# Reading a Helical Repressor's Surface, One Swap at a Time

The surface at stake is a stretch of helices on a metal-sensitive transcriptional repressor, a protein that controls genes in response to metal ions. It offers a binder a greasy strip of leucine, isoleucine, valine and phenylalanine, edged by charged residues. The binder is a 90-residue miniprotein that lays two of its helices, the third and fourth, across that strip.

Every statement about binding here is a prediction that rests on a modelled interface score, and the structures are computed too; nothing was measured.

Target sequence: MKQCMNSENLHRRLKKIIGQVQAIDRMIDEDVPCEDVLAQLNAAKSALHKVGQVVLEGHISHCVRDGLEHGDPEETIARFTKAVERFANMI

Starting binder sequence: STKKEVERLLEEAKNTDDLEEIERIVDEVSEAARRFVEENPPGEYIDFAKFLLLNFVDILEKVKFDKKLLSKTIKPILFLKRKINRLANQ

Predicted starting complex, target first:
């Protein structure tokens, strides 16, 4: 079941990020100041971080709760700690 | 008992919107997890970890997954997970 993620919201956010990255790719061939390219890269990075937050929220709200109530609690705890660690490693 | 103290603390955290108060409470719960291990037999650790995590999920959803609170709530869960794993390897 795909109840762990809000896929419509995630797809919408990722579609916007794809457009942002494509725009940055075009800027490489233009005479654009480096600081403007870096600003756009930072914006795309921030948008990806938000996607990671949405993924983590979906995981916690649906999969962790269900796993603790109906599944294997040791496996659920391990998945929770791994997901939080992976998110914390996003700079 | 330590478990009853933690129950009261978690209920208090659910009844406030003050992030600094919630942070303080979660720190207290983390210290209580250490006392729980000292006071209770190993067979109770997984149920206590399950209890903590269920309550932390409620708190995290209320505060819209505040990044600092997310970091603080994982600490007692990791501590208990390590104690459970150590016993399973005996």
């Amino acid at each position: 079941m795909k109840q762990c993620m809000n896929s419509e919201n995630l797809h919408r956010r990722l579609k916007k990020i794809i457009g942002q990255v494509q725009a940055i790719d075009r800027m490489i061939d233009e005479d654009v100041p480096c600081e403007d390219v870096l600003a756009q890269l930072n914006a795309a990075k921030s948008a990806l971080h938000k996607v990671g937050q949405v993924v983590l929220e979906g995981h916690i709200s649906h999969c962790v709760r269900d796993g603790l109530e109906h599944g294997d609690p040791e496996e659920t705890i391990a998945r929770f700690t791994k997901a939080v660690e992976r998110f914390a490693n996003m700079i | 008992s330590t478990k009853k103290e933690v129950e009261r603390l978690l209920e208090e955290a659910k009844n406030t919107d003050d992030l600094e108060e919630i942070e303080r409470i979660v720190d207290e719960v983390s210290e209580a997890a250490r006392r729980f291990v000292e006071e209770n037999p190993p067979g109770e650790y997984i149920d206590f970890a399950k209890f903590l995590l269920l309550n932390f999920v409620d708190i995290l959803e209320k505060v819209k997954f505040d990044k600092k609170l997310l970091s603080k709530t994982i600490k007692p869960i990791l501590f208990l997970k390590r104690k459970i794993n150590r016993l399973a390897n005996q």

In the starting model, binder Leu53 sat at the centre of helix 3, against target Val64, Leu68, Ile77 and Phe80. Nearby, binder Asp58 and Glu61 both formed salt bridges with target Arg65. Helix 4 added Leu70, Ile74, Leu78 and Lys81, which lay along the target's last helices. Each mutant below changed two binder residues of the working design, meaning the best one so far.

## 1. Asn40Thr/Phe65Asn

Both swaps fell in binder loops. Asn40 had no steady contact with the target, while Phe65 packed against target Glu57 and Ile60. Asparagine at 65 would replace a large aromatic ring with a small polar group.

The mutant was a poorer predicted binder, and the working design stayed as it was. The model gave no reliable placement for either new residue, so there are no new contacts to read. A likely reason is the loss of the greasy ring beside Ile60, though the two swaps were not separated.

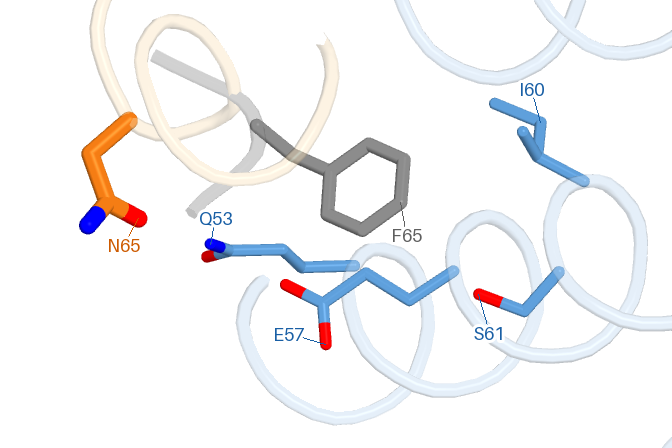
Binder Phe65Asn, laid onto the earlier design's pose, with target Gln53, Glu57, Ile60 and Ser61; the old side chain is gray, the new one orange and the target's residues blue. Here and below, any dashes link polar atoms that lie close in one sampled model; the text counts only contacts that most of the models share.

## 2. Lys50Glu/Asp58Phe

These two helix 3 residues were both charged. The Lys50 side chain hydrogen-bonded to the backbone of target Leu68 and packed on that residue, and Asp58 held its salt bridge with target Arg65. One swap reversed a charge, and the other replaced a charge with an aromatic ring.

The modelled interface deteriorated greatly, so neither swap was kept. No dependable pose emerged. Phenylalanine cannot pair with Arg65 as aspartate did, which probably contributed, but the share owed to each swap is unknown.

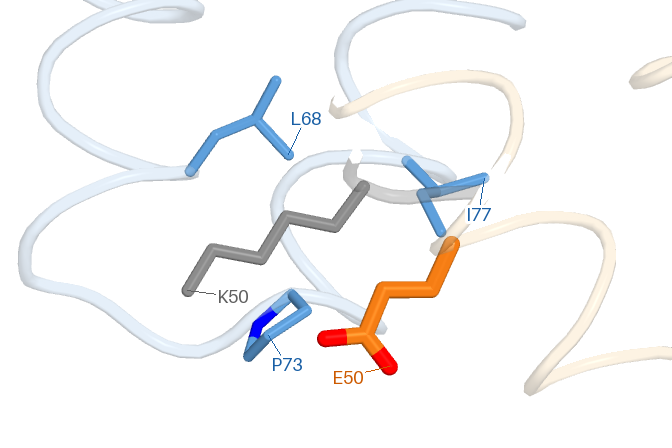
Binder Lys50Glu with target Leu68, Pro73 and Ile77.

## 3. Lys50Val/Lys81Trp

Here Lys50 became a short greasy residue. On helix 4, Lys81, which lay against target Ile77 and Ala78, became a bulky aromatic one.

This pair underperformed in silico, and the working design was unchanged. The model was again unsure where the new side chains belonged. Valine cannot make a side-chain hydrogen bond, so losing the one to Leu68's backbone may have hurt; tryptophan's part can't be told apart.

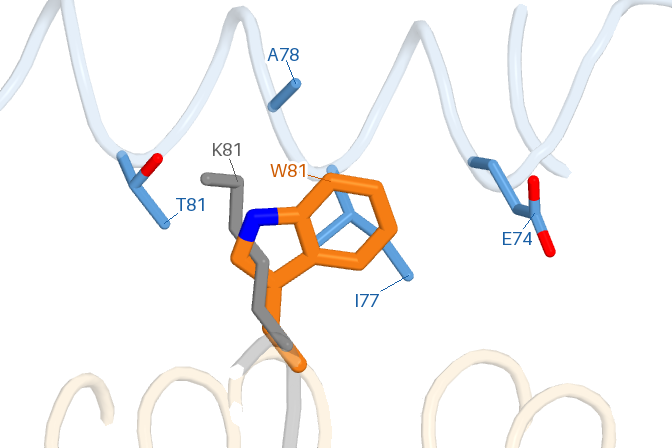
Binder Lys81Trp with target Glu74, Ile77, Ala78 and Thr81.

## 4. Val57Ile/Asp58Ala

Val57, on helix 3, packed on target Ile60, and isoleucine would add one carbon. Next to it, alanine would remove Asp58's charge and its salt bridge with target Arg65.

The two together were predicted to be harmless: the mutant came out about level with the working design, which was retained. Ile57 kept Ile60 and also reached target Val64, while Ala58 had no steady contact. Extra greasy contact may have offset the lost salt bridge, but the pair alone can't show that.

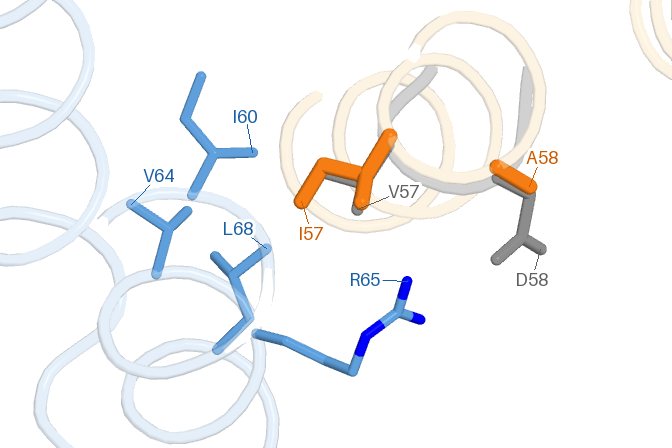
Binder Val57Ile and Asp58Ala with target Ile60, Val64, Arg65 and Leu68.

## 5. Leu53Lys/Phe65Leu

Leu53 was the central greasy contact of helix 3, touching target Val64, Leu68, Ile77 and Phe80. Lysine would put a positive charge there. In the loop, leucine would keep Phe65's greasy character but lose its ring.

The result was a large predicted loss, and both swaps were dropped. Neither new residue was placed with confidence. Burying a charge among four greasy residues is costly, which makes Leu53Lys the likelier culprit, though not a proven one.

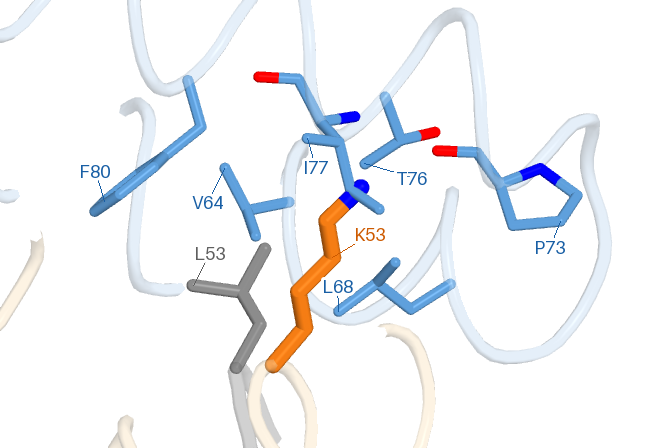
Binder Leu53Lys, laid onto the earlier design's pose, with target Val64, Leu68, Pro73, Thr76, Ile77 and Phe80.

## 6. Glu61Gly/Phe65Asn

Glu61, near the end of helix 3, hydrogen-bonded to target Ser61 and formed a salt bridge with target Arg65. Glycine has no side chain to do either. Phe65Asn returned as its partner.

This mutant was predicted to be harmful, and the working design carried on unaltered. The modelled pose was too uncertain to yield contacts. Losing a charged partner for Arg65 and a ring beside Ile60 would both fit the result.

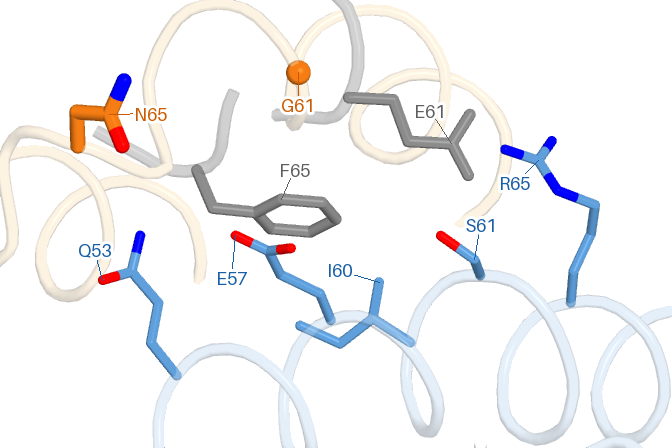
Binder Phe65Asn and Glu61Gly, laid onto the earlier design's pose, with target Gln53, Glu57, Ile60, Ser61 and Arg65.

## 7. Val57Lys/Asp58Gln

Val57 still packed on target Ile60 and Asp58 still paired with target Arg65. Lysine would bring a positive charge to the first position, and glutamine would keep the second polar but uncharged.

Much ground was lost in the predicted interface, so both swaps were discarded. No trustworthy pose came back. The pair added a positive charge and removed a negative one near positively charged Arg65, a plausible source of repulsion.

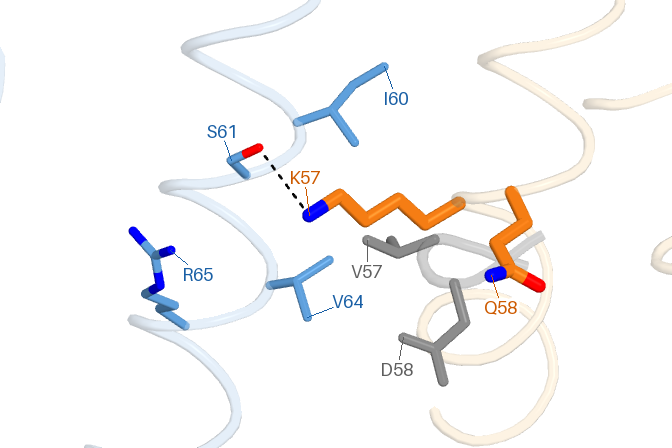
Binder Val57Lys and Asp58Gln with target Ile60, Ser61, Val64 and Arg65.

## 8. Val57Ile/Ala88Lys

Val57Ile came back, this time with Asp58 left intact. Its partner was on helix 4, where Ala88 had no steady contact with the target.

The mutant outperformed the working design in silico and replaced it, so Ile57 and Lys88 were carried forward. Ile57 packed on target Ile60, Val64 and Arg65, and Lys88 formed a salt bridge with target Glu74. More greasy contact and a new pairing of opposite charges both suit this surface, and either or both may explain the gain.

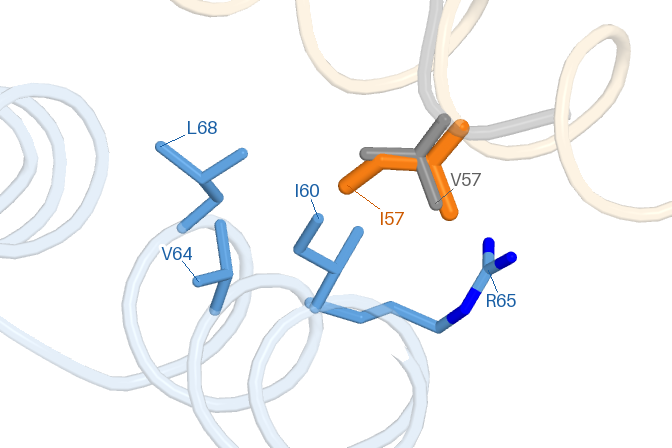
Binder Val57Ile with target Ile60, Val64, Arg65 and Leu68.

## 9. Leu54Ala/Glu61Tyr

Leu54, on helix 3, packed on target Leu68, and alanine would shrink it. Glu61, with its hydrogen bond to target Ser61 and salt bridge to Arg65, would become a large aromatic residue.

A predicted loss followed, and the working design held. Ala54 had only a marginal touch on Leu68. Tyr61 kept the bond to Ser61, added one to the backbone of target Glu57 and packed on Ile60, but gave up the salt bridge. Lys50's hydrogen bond to Leu68 also vanished. The lost charge pairing and thinner greasy contact may have outweighed the additions.

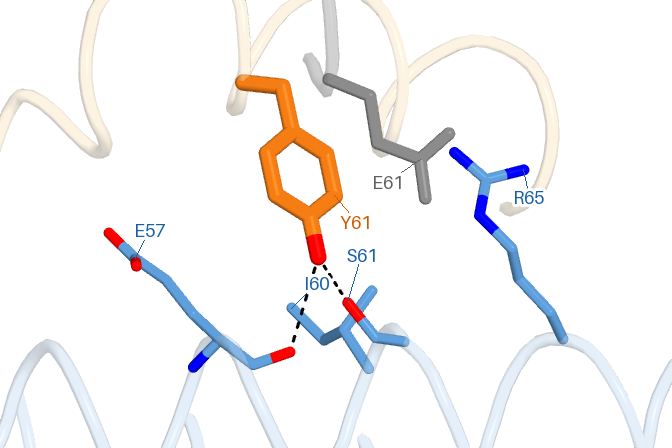
Binder Glu61Tyr with target Glu57, Ile60, Ser61 and Arg65.

## 10. Leu53His/Glu61Tyr

Glu61Tyr was tried again, now beside a change at Leu53, which in the working design packed on target Val64, Leu68 and Phe80. Histidine is ring-shaped but polar.

The modelled interface worsened severely, and nothing was carried forward. Neither side chain could be placed reliably. A polar group in a greasy pocket is a reasonable suspect, with Glu61's lost charge as a possible second.

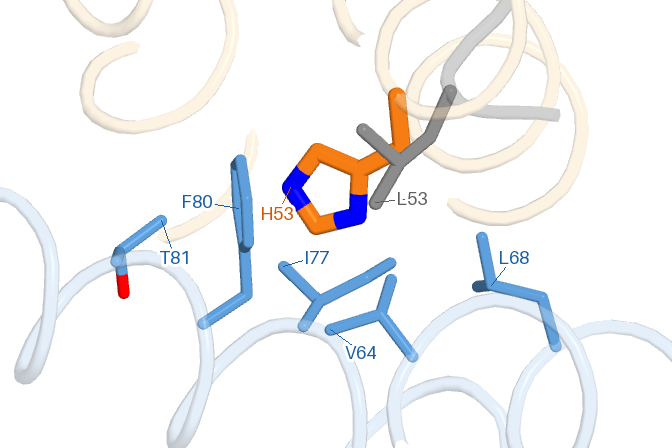
Binder Leu53His with target Val64, Leu68, Ile77, Phe80 and Thr81.

## 11. Lys67Glu/Ser71Phe

Both residues sat near the start of helix 4. Lys67 made only slight contact with target His49, and Ser71 had no steady contact. One swap would reverse a charge; the other would turn a small polar residue into a large greasy one.

This was a better predicted binder, and Glu67 and Phe71 joined the working design. Glu67 hydrogen-bonded to target His49 and Gln53 and packed on Phe87. Phe71 packed on target Val84, Phe87, Ala88 and Ile91. An aromatic ring fits such greasy company, and Glu67 brought new polar contacts, but their shares remain unknown.

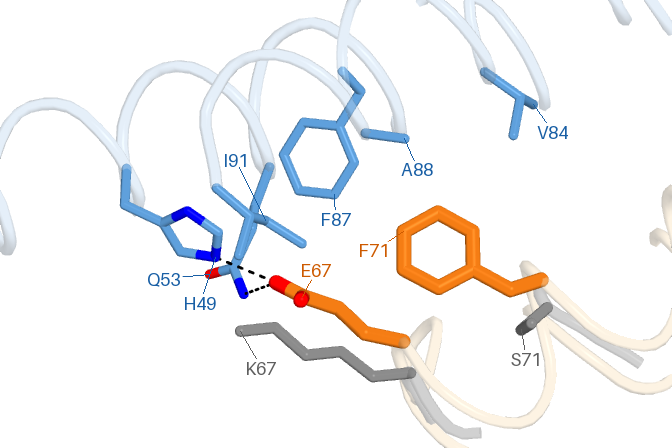
Binder Lys67Glu and Ser71Phe with target His49, Gln53, Val84, Phe87, Ala88 and Ile91.

## 12. Ile74Tyr/Arg86Glu

Ile74, midway along helix 4, packed on target Thr81 and Val84. Arg86, further along, had no steady contact with the target. Tyrosine would add a ring and a hydroxyl at 74, while glutamate would reverse the charge at 86.

The pair brought a predicted gain, so Tyr74 and Glu86 were kept. Yet Tyr74 packed on the same two residues as before, and Glu86 still touched nothing steadily. The listed contacts do not explain the improvement.

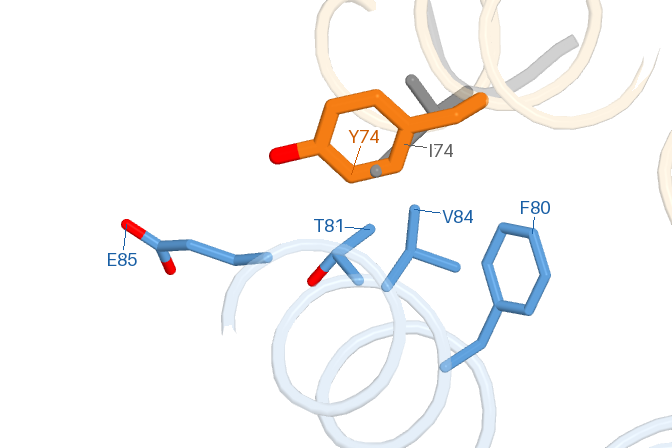
Binder Ile74Tyr with target Phe80, Thr81, Val84 and Glu85.

## 13. Lys50Phe/Phe65Leu

In the working design, the Lys50 side chain hydrogen-bonded to target Leu68's backbone and packed on Leu68 and Pro73. Phenylalanine would trade that bond for a greasy ring. Phe65Leu reappeared in the loop.

In silico, the mutant fell far behind, and the working design was left alone. Phe50 did pack on Leu68, Pro73 and Thr76, and Leu65 touched Leu56, Glu57 and Ile60. The hydrogen bond was gone, which may have mattered, but contacts were gained as well as lost, and they don't account for so large a drop.

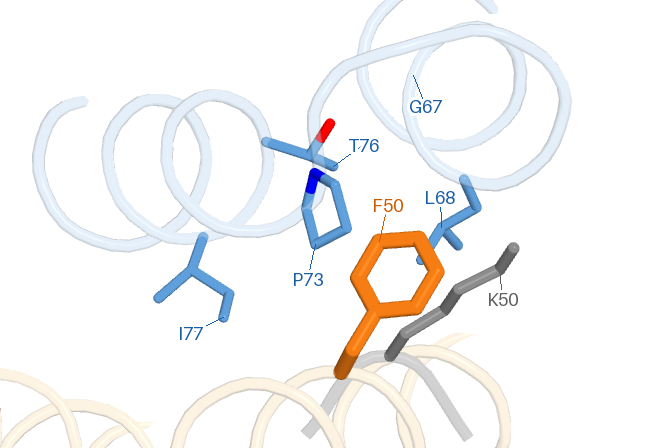
Binder Lys50Phe with target Gly67, Leu68, Pro73, Thr76 and Ile77.

## 14. Ile57Ala/Lys81Glu

Ile57, gained earlier, packed on target Ile60 and Arg65, and alanine would cut it back. Lys81 packed on target Ala78 and Thr81, and glutamate would reverse its charge.

The change was predicted to be harmful, so Ile57 and Lys81 stayed. Ala57 was left with faint contact to Ile60 and Arg65. Glu81 packed on Ile77, Ala78 and Thr81 and hydrogen-bonded to Thr81. The smaller greasy side chain at 57 is the clearer weakness, although the charge reversal may also have counted.

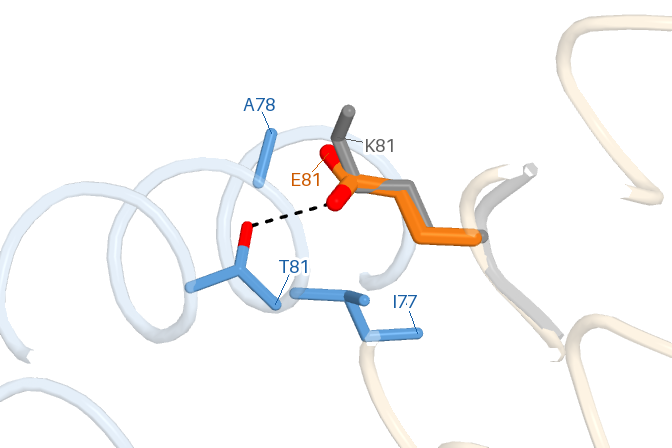
Binder Lys81Glu with target Ile77, Ala78 and Thr81.

## 15. Glu67Asp/Leu70Tyr

Glu67 hydrogen-bonded to target His49 and Gln53 and packed on Phe87; aspartate has the same charge on a shorter side chain. Leu70, also on helix 4, packed on target Leu56 and Phe87, and tyrosine would be bulkier and more polar.

A steep predicted loss ruled the pair out. Asp67 kept only the bond to Gln53, consistent with its shorter reach. Tyr70 packed on the same residues as Leu70, so the contacts don't reveal whether it did harm.

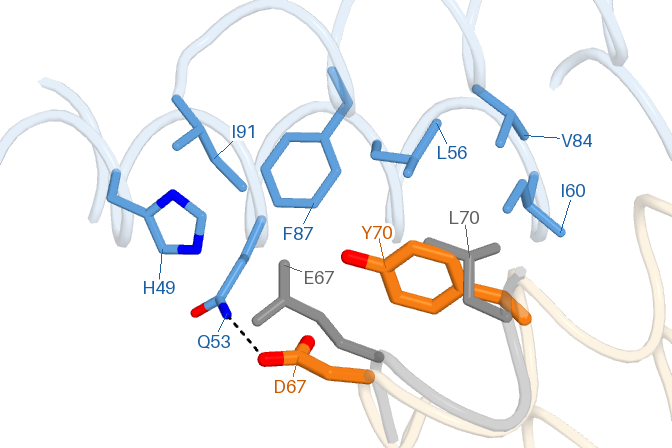
Binder Leu70Tyr and Glu67Asp with target His49, Gln53, Leu56, Ile60, Val84, Phe87 and Ile91.

## 16. Lys50Phe/Leu54Phe

Lys50Phe was tested once more, beside a change at Leu54, which packed on target Leu68 and Glu69. Both positions would now carry aromatic rings.

The mutant was a poorer predicted binder, and the working design was not replaced. Phe50 packed on Leu68, Pro73, Thr76 and Ile77 but lost the lysine's hydrogen bond. Phe54 kept Leu68 and lost Glu69, while Leu53 let go of Val64. Greasy bulk apparently did not make up for these losses.

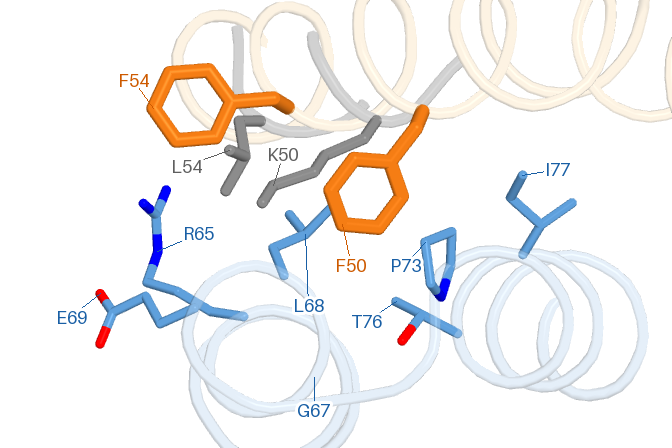
Binder Lys50Phe and Leu54Phe with target Arg65, Gly67, Leu68, Glu69, Pro73, Thr76 and Ile77.

## The final design

The best design overall was the one set by Ile74Tyr/Arg86Glu. It carried Val57Ile, Lys67Glu, Ser71Phe, Ile74Tyr, Arg86Glu and Ala88Lys, and was predicted to be a far better binder than the start.

Final binder sequence: STKKEVERLLEEAKNTDDLEEIERIVDEVSEAARRFVEENPPGEYIDFAKFLLLNFIDILEKVKFDEKLLFKTYKPILFLKRKINELKNQ

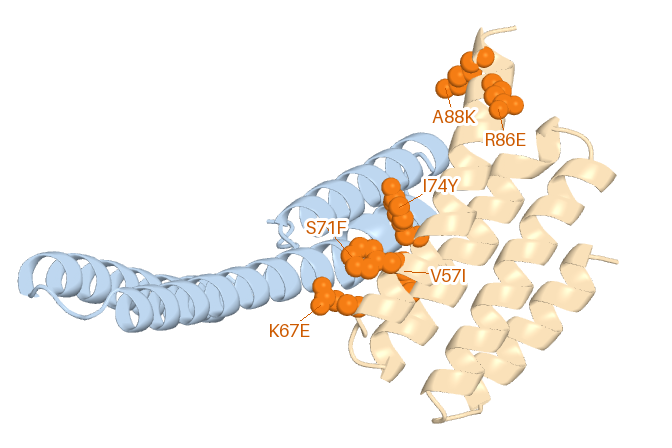
The whole final complex, with the target pale blue, the binder pale orange and the side chains that differ from the start shown as orange spheres.

## What this target wants from a binder

The predictions favor a greasy core on helix 3. Leucine suits binder position 53, facing target Val64, Leu68 and Phe80; both polar replacements came with large losses. Leucine also looks best at 54, and isoleucine at 57, where alanine and lysine appeared only in losing pairs.

Around that core, charge matters. Glutamate at 61 suits target Arg65 and Ser61. Aspartate at 58 also pairs with Arg65, though its removal was once tolerated alongside Val57Ile. Lysine at 50 is favored for its bond to Leu68's backbone, since glutamate, valine and phenylalanine all featured in losses. In the loop, phenylalanine at 65 fared better than asparagine or leucine.

On helix 4, the predictions favor glutamate at 67 for target His49 and Gln53, leucine at 70, and phenylalanine at 71 against Val84, Phe87, Ala88 and Ile91. Tyrosine at 74 and lysine at 88, near Glu74, came with gains, and lysine at 81 was never bettered.

What to avoid is polar groups in the greasy core, lost or reversed charges near Arg65, and the assumption that more contacts mean a better interface. Every swap was tested in a pair, so each of these preferences is a lead to test alone, not a settled rule.